# Interface swaps in a minibinder against thiamine diphosphokinase

The target was thiamine diphosphokinase from Bacillota, possibly a single domain of it.

Target sequence: MSTPVSQPAPGTPPDFGFLPPPEPPYALVVAGGDLDEPALAEETARLARGASLCVAADGGLRLLRAVGIWPGVLVGDFDTLTPDEVEAARAAGVTVRAFPPAKDFTDAELALDVARRQLGRAPLYVVGGVGDRIDHTLANLLLAARWWTEGHPVTVLAGPAHVRPLAGPGEVRFRGAPGQTVSLIPLTPQMTGVDTEGLVYPLAGATLTWGNAYAVSNALVGEEGAFRARTGMGLVVLQRRA

Starting binder sequence: MEEEEEYELYFETSDDGNLYELILMLNGEVLLIFTVFDEDEEEARAQLEQMARNYIARRRRRAA

Predicted structure:
């Protein structure tokens, strides 16, 4: 008696995200997120359970607790952390790090720095830190790109989109469904030697110039695709839905 | 009888020299790590020590 292989319902991608999928060792930083986004909550829970280190900023703790998970490290503002919260975290085995308020760093940035210092060069995945304020979003995305060039891979999970830096020479591969939007956004004046794979608008040895919106948006033909670049730096933005 | 509380403080500097930590221990176990970025070690230490004193006082008021 054979058992048929289950398939996802039509219109639901079987996998979504950058390739290869997260495999330990890696760190997860949870700096926030919308609990009303079930896909984000499910991704966060799955990533946290597989992570070698899970670091929460204060806002991200709520998301993790809602899915029944304690982080390994909690980073918080000294003025907002109460002794009851510290005691509860400690009883669960959480290391609490308190920073002074009103500083030049975002909660996401502080949590990312903790993760980097503890896991070294292992990949970092971040939930949150984007979408709330445009200035924080831009700062955190540029931080991810800078750290990538310094040997600290950072991938951002923003709920509706995943973001990964592409530093030439390099390649970023991803999966999704036909028609899903994926963009390469230059962060340097030029990116050269840009190739695509599996995308509606093919590029072969192309030069992309920053600020040229005409050339940045693309879409998956099938379920997998890639961007490659010889020189320059950019962000690959993989949208969950069209 | 309630357990006697023994607080200890340990000041540390990161390898890059701009991150300072004060580890607050309670009865031999880490309770909380106070952390600050600063260019001046003496100012960082003073700030962290004040944070630790404030936290211990808050914790004692909660227990009272």
């Amino acid at each position: 008696m054979s058992t048929p292989v289950s398939q996802p319902a039509p219109g639901t991608p079987p996998d979504f995200g950058f390739l290869p999928p997260p495999e330990p060792p890696y760190a997860l930083v949870v700096a926030g997120g919308d609990l009303d986004e079930p896909a984000l909550a499910e991704e966060t829970a799955r990533l946290a359970r597989g992570a070698s280190l899970c670091v929460a900023a204060d806002g991200g703790l709520r998301l993790l607790r809602a899915v029944g998970i304690w982080p390994g490290v909690l980073v918080g503002d000294f003025d907002t952390l109460t002794p009851d919260e510290v005691e509860a975290a400690r009883a669960a085995g959480v290391t609490v790090r308190a920073f002074p308020p009103a500083k030049d760093f975002t909660d996401a940035e502080l949590a990312l720095d903790v993760a980097r210092r503890q896991l070294g060069r292992a990949p970092l995945y971040v939930v949150g830190g984007v979408g709330d304020r445009i200035d924080h979003t831009l700062a955190n995305l540029l931080l991810a790109a800078r750290w990538w060039t310094e040997g600290h891979p950072v991938t951002v999970l923003a709920g509706p989109a995943h973001v990964r830096p592409l530093a030439g020479p390099g390649e970023v591969r991803f999966r999704g469904a036909p028609g899903q939007t994926v963009s390469l956004i230059p962060l340097t004046p030029q990116m050269t030697g840009v190739d695509t794979e599996g995308l509606v608008y093919p590029l072969a040895g192309a030069t992309l110039t920053w600020g040229n919106a005409y050339a940045v948006s693309n879409a998956l033909v099938g379920e997998e695709g890639a961007f490659r670049a010889r020189t320059g730096m950019g962000l690959v933005v993989l949208q969950r839905r069209a | 009888m309630e357990e006697e509380e023994e607080y200890e403080l340990y000041f540390e500097t990161s390898d890059d020299g701009n991150l300072y930590e004060l580890i607050l221990m309670l009865n031999g176990e880490v309770l909380l790590i106070f952390t600050v970025f600063d260019e001046d070690e003496e100012e960082a230490r003073a700030q962290l020590e004040q944070m630790a004193r404030n936290y211990i006082a808050r914790r004692r008021r909660r227990a009272a």

All structures were modelled, and every effect on binding is a prediction rather than a measurement.

## The pairing strand and the helix beside it

In round 1, the binder swaps D16E/L32Y were predicted to be strongly deleterious relative to the starting design. D16 had formed a salt bridge with target R117, and L32 had rested against target V96 and A98. The variant could not be placed reliably, so crowding by the larger tyrosine was only a possible explanation.

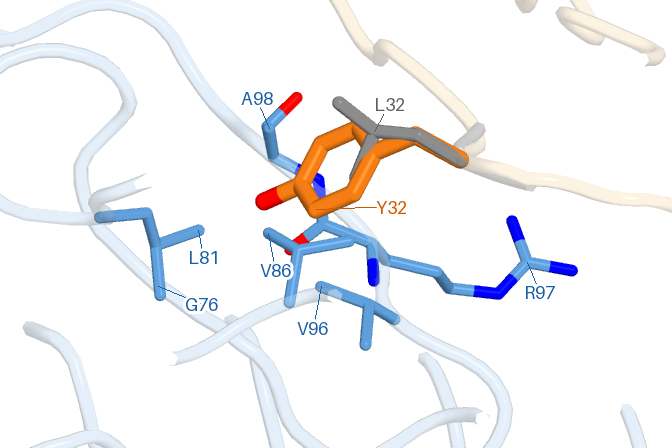
L32Y is overlaid on the earlier design's pose, with the old side chain gray, the new one orange and target residues, including V86, V96 and A98, blue. Throughout, dashed lines are the polar contacts of just the one model drawn; only those that persist from model to model count as bonds in the text.

Round 2 applied I33L/R59I to the starting design, and predicted binding was much weaker. I33, on the binder's third strand, had made backbone hydrogen bonds with target V96 and A98 and lain against R97, while R59, on its second helix, had paired with target E87. No dependable complex emerged, but losing isoleucine's strand-favoring β-branch may have contributed.

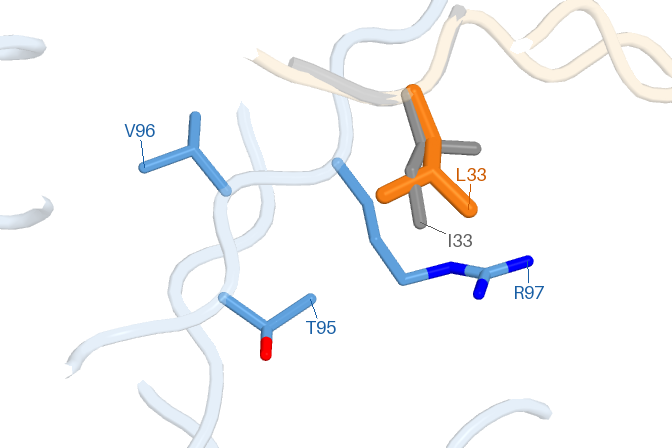
I33L is shown beside target T95, V96 and R97.

In round 3, F37Y/Y55F was predicted to be beneficial and became the working design. Y37 kept the phenylalanine's contacts with target F99 and L110, reached F105 and hydrogen-bonded to D113. F55 met target F78, P83 and V86 just as tyrosine had. The new hydroxyl at position 37 plausibly helped, although neither swap was tested alone.

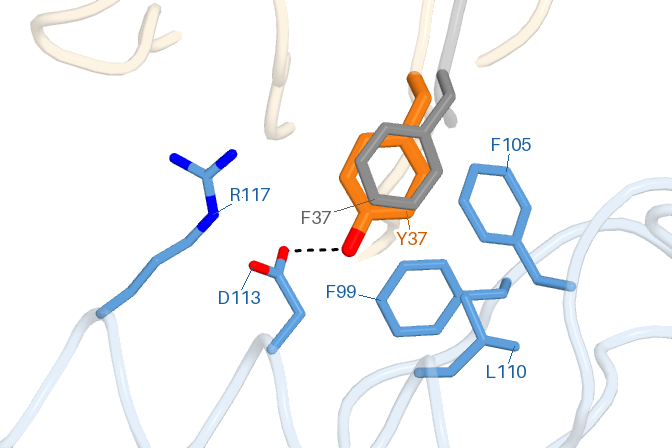
F37Y is shown among target F99, F105, L110 and D113.

Round 4, I33D/Y37I, was expected to reduce affinity sharply and was dropped. No trustworthy pose was obtained. Aspartate generally suits strands less well than the isoleucine it replaced, and I37 lacked the ring and hydroxyl that had engaged the target around F99 and D113.

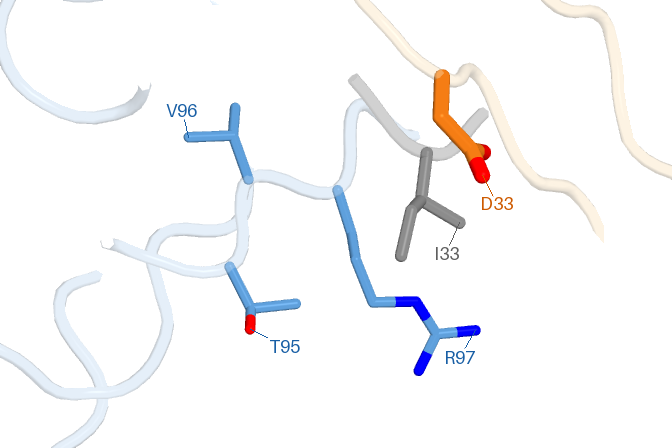
I33D appears with target T95, V96 and R97.

F55P/R59K, in round 5, was predicted to be severely damaging. F55 had covered target F78, P83 and V86, and R59 had leaned on P83. The variant's placement was uncertain, but proline probably distorted the binder helix as well as removing an aromatic surface.

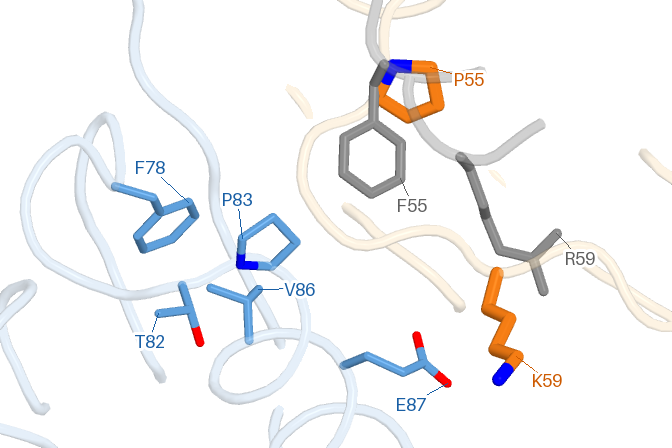
F55P/R59K is shown near target F78, P83, V86 and E87.

Round 6 introduced T35M/R62A, which was predicted to be neutral and left the working design unchanged. M35 retained threonine's backbone bond to target A98 and contact with F99, adding R97 and V114. A62 gave up arginine's contact with target P83 and salt bridge to D84. A gain may have offset a loss, or neither mattered much.

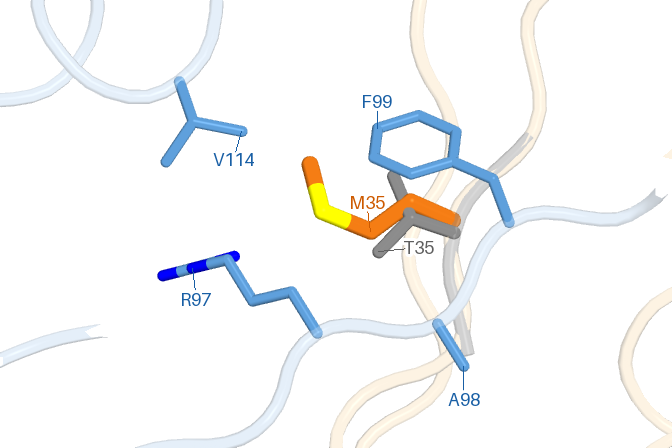
T35M is drawn with target R97, A98, F99 and V114.

With V30W/L31F in round 7, the binder was predicted to bind far more weakly. V30 had only grazed target R90, whereas W30 lay against R90, V94 and T95. F31 added target E87 to leucine's contacts with V86 and R90. However, binder L32 lost target A98, suggesting that the bulky rings disturbed the seating of the strand.

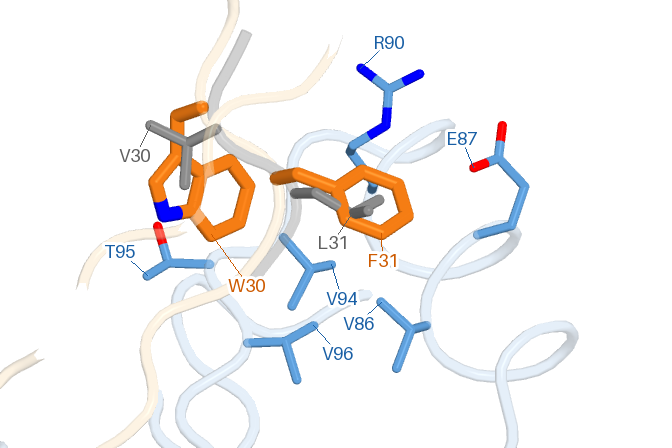
V30W/L31F is shown beside target V86, E87, R90, V94 and T95.

In round 8, I33F/Y37M was predicted to be deleterious. F33 preserved the backbone pairing and added target T95, but M37 touched only target L110, giving up F99, F105 and D113. Side-chain contact with target A98 also passed from binder L32 to F34. The missing tyrosine was a plausible cause, though not an isolated one.

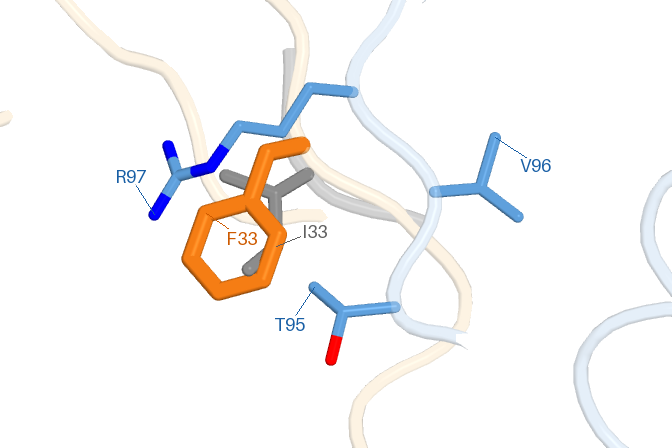
I33F appears beside target T95, V96 and R97.

## The face opposite target F78, P83 and V86

Round 9 tested V30E/M51F/F55A, and predicted binding was far weaker. Binder M51 had spanned target F78 and P100, with F55 on the adjoining hydrophobic surface and V30 at the margin. The variant had no reliable binding mode. Alanine may have left that surface uncovered, and a rigid ring may have fitted poorly in place of flexible methionine.

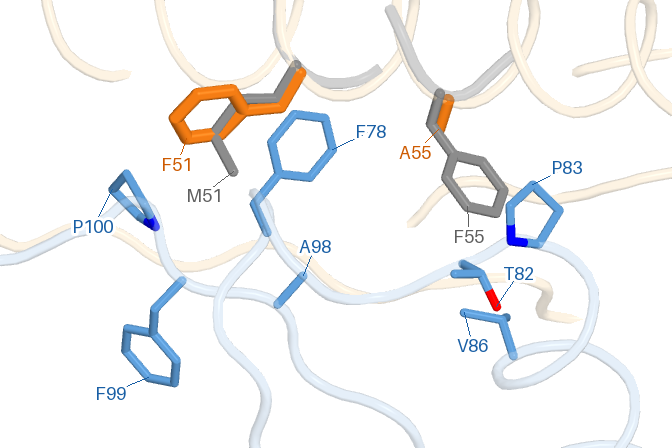
M51F/F55A is overlaid on the earlier design's pose near target F78, P83, V86 and P100.

N18E/L31Q/R59P, in round 10, was expected to reduce affinity greatly. E18 lost asparagine's hydrogen bond to target R117, Q31 kept target R90 but lost V86, and P59 no longer reached target P83. Binder M51 and N54 also came away from target F78, consistent with proline disrupting the helix.

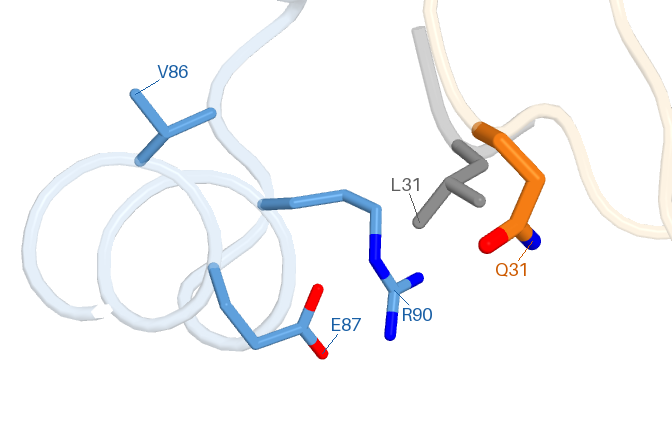
L31Q is shown with target V86, E87 and R90.

In round 11, L32I/R59Y was predicted to be advantageous, and both swaps joined the working design. Like leucine, I32 contacted target V86, V96 and A98. Y59 kept arginine's contact with target P83 and added a hydrogen bond to E87, although binder R58 lost target F78. The new bond, isoleucine's preference for strands, or both could explain the gain.

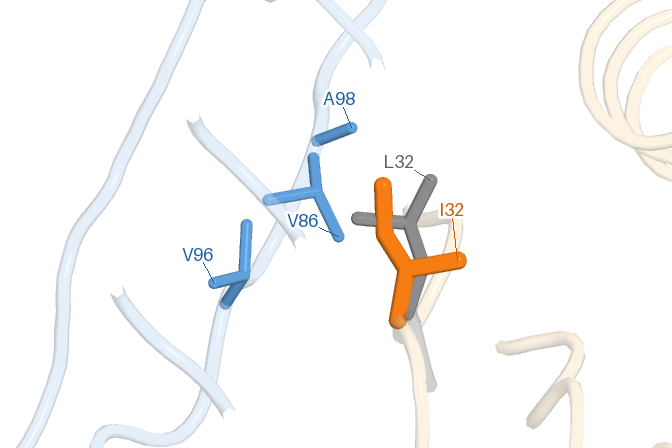
L32I is drawn against target V86, V96 and A98.

Round 12, I33M/R58Y, was predicted to be strongly damaging. M33 held the backbone pairing but lost target R97. Y58 kept arginine's hydrogen bond to the target L81 backbone, bonded to that of T82, and lay against T82, P83 and V86. Meanwhile, binder Y37 lost target L110 and binder F55 lost target P83, so the new contacts may have displaced more useful ones.

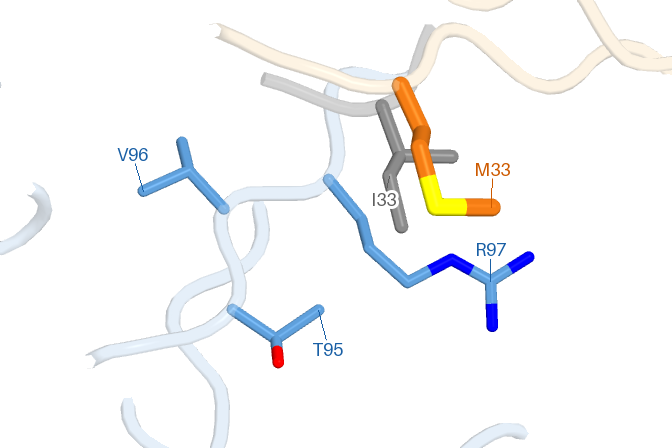
I33M is shown near target T95, V96 and R97.

## The surface around target R97 and its flanks

T35D/Q47I/N54D, in round 13, was expected to enhance affinity and was carried into the working design. D35 kept the backbone bond to target A98 and contact with F99 while gaining a salt bridge to R97. I47 lost glutamine's marginal contact with target P100, D54 stayed on target F78, and binder M51 gained target F99. Charge pairing was the likeliest benefit, but the swaps were not separated.

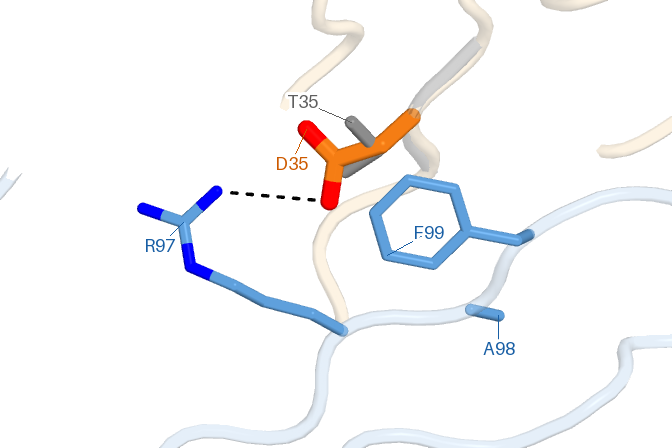
T35D appears with target R97, A98 and F99.

After D16Y/L31E/I32F in round 14, predicted binding was much weaker. The swaps removed the acidic partner of target R117, put a charge where leucine had met target V86, and enlarged the side chain facing target V96 and A98. Any could have hurt, and no credible complex was available to distinguish them.

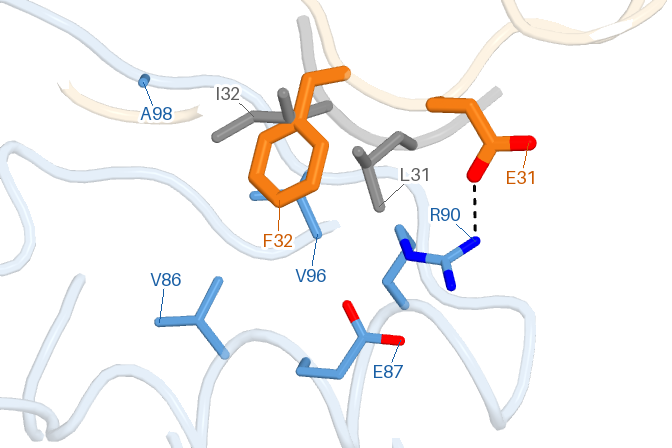
L31E/I32F is shown near target V86, E87, R90, V96 and A98.

The round 15 variant, I33Y/Y37K, was predicted to bind more weakly. Y33 maintained the pairing and added target T95, while target A98 shifted from binder I32 to F34. K37 kept target F105 and formed a salt bridge with D113, but lost F99 and L110. A charge pair may not have compensated for the lost aromatic packing.

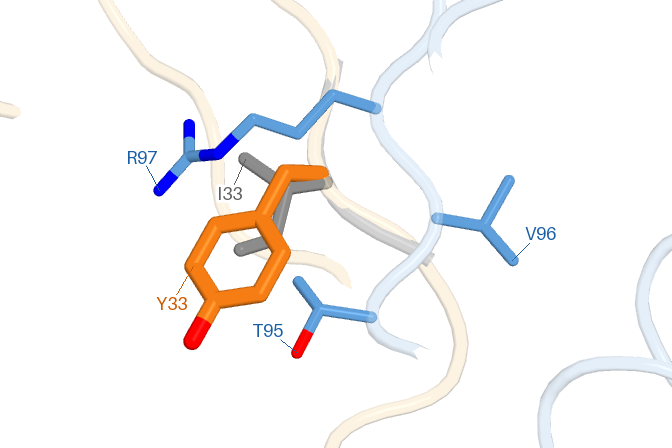
I33Y is drawn beside target T95, V96 and R97.

In round 16, L31I/M51S/R62V was predicted to be deleterious. I31 only brushed target V86, S51 kept target F78 but lost F99 and P100, and V62 kept target P83 but lost E87. Binder D54 and F55 also left target F78, and binder R58 lost its bond to target L81, suggesting a loosened helix.

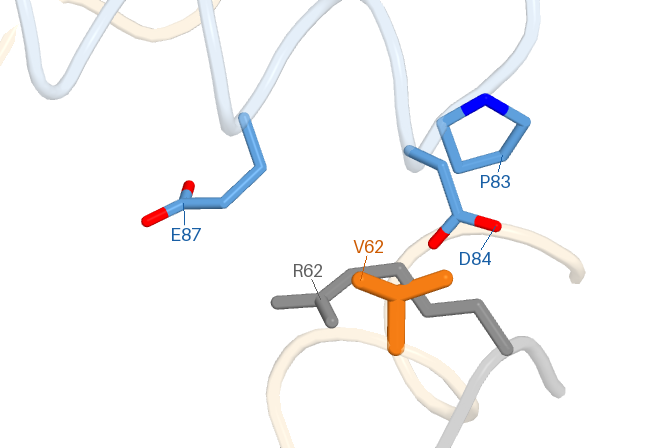
R62V is shown with target P83, D84 and E87.

Round 17 combined I32L/M51Q, which was expected to reduce affinity substantially. L32 lost target A98, which binder F34 picked up, and Q51 lost target F99 and P100. Binder D54 and F55 again left target F78. The resemblance to the serine variant suggested that polar side chains at position 51 supported this patch poorly.

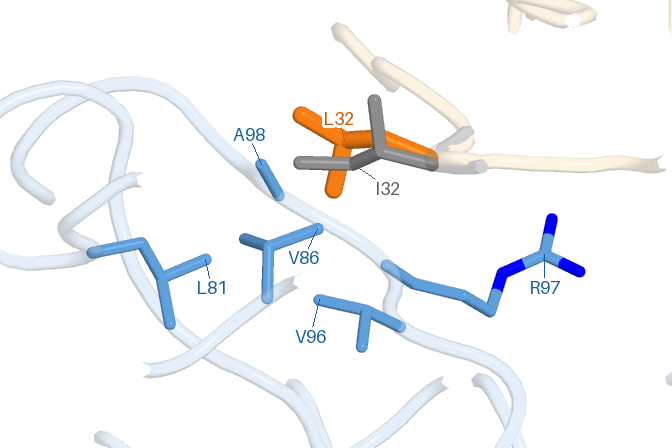
I32L appears among target L81, V86, V96 and A98.

## The whole interface

The best design was that of round 13, carrying L32I/T35D/F37Y/Q47I/N54D/Y55F/R59Y. It was predicted to bind far more tightly than the starting design, with a confidently modelled interface.

Final binder sequence: MEEEEEYELYFETSDDGNLYELILMLNGEVLIIFDVYDEDEEEARAILEQMARDFIARYRRRAA

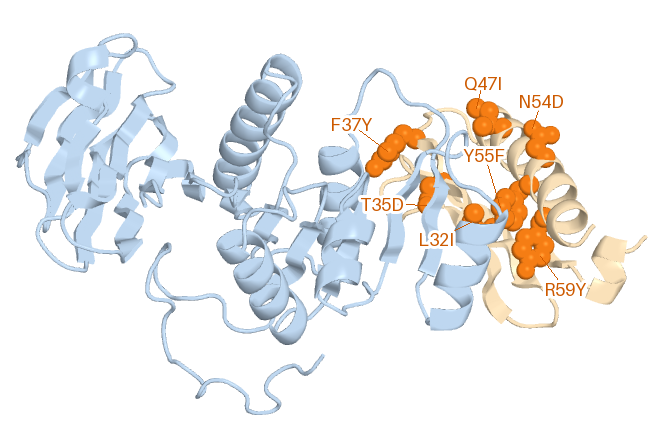
The final complex is shown with the target pale blue, the binder pale orange and side chains that differ from the start as orange spheres.

The predictions favored a binder strand paired through the backbones of positions 33 and 35 with target V96 and A98, and bearing aliphatic L31, I32 and I33. Farther along, they favored Y37, whose ring met target F99, F105 and L110 while its hydroxyl reached D113. Acidic binder residues complemented the target's arginines: D16 at R117, E21 and D35 at R97, and E29 at R90. On the binder helix, hydrophobic M51 and F55 covered the region around target F78, and Y59 combined packing on target P83 with a hydrogen bond to E87.

Because swaps always came in groups, these preferences remained inferences. On that basis, the predictions disfavored proline in the binder helix, aromatic rings at positions 31 to 33, polar residues at 31 or 51, and replacement of I33 or Y37. Added contacts were a poor guide to predicted affinity when existing ones were lost elsewhere.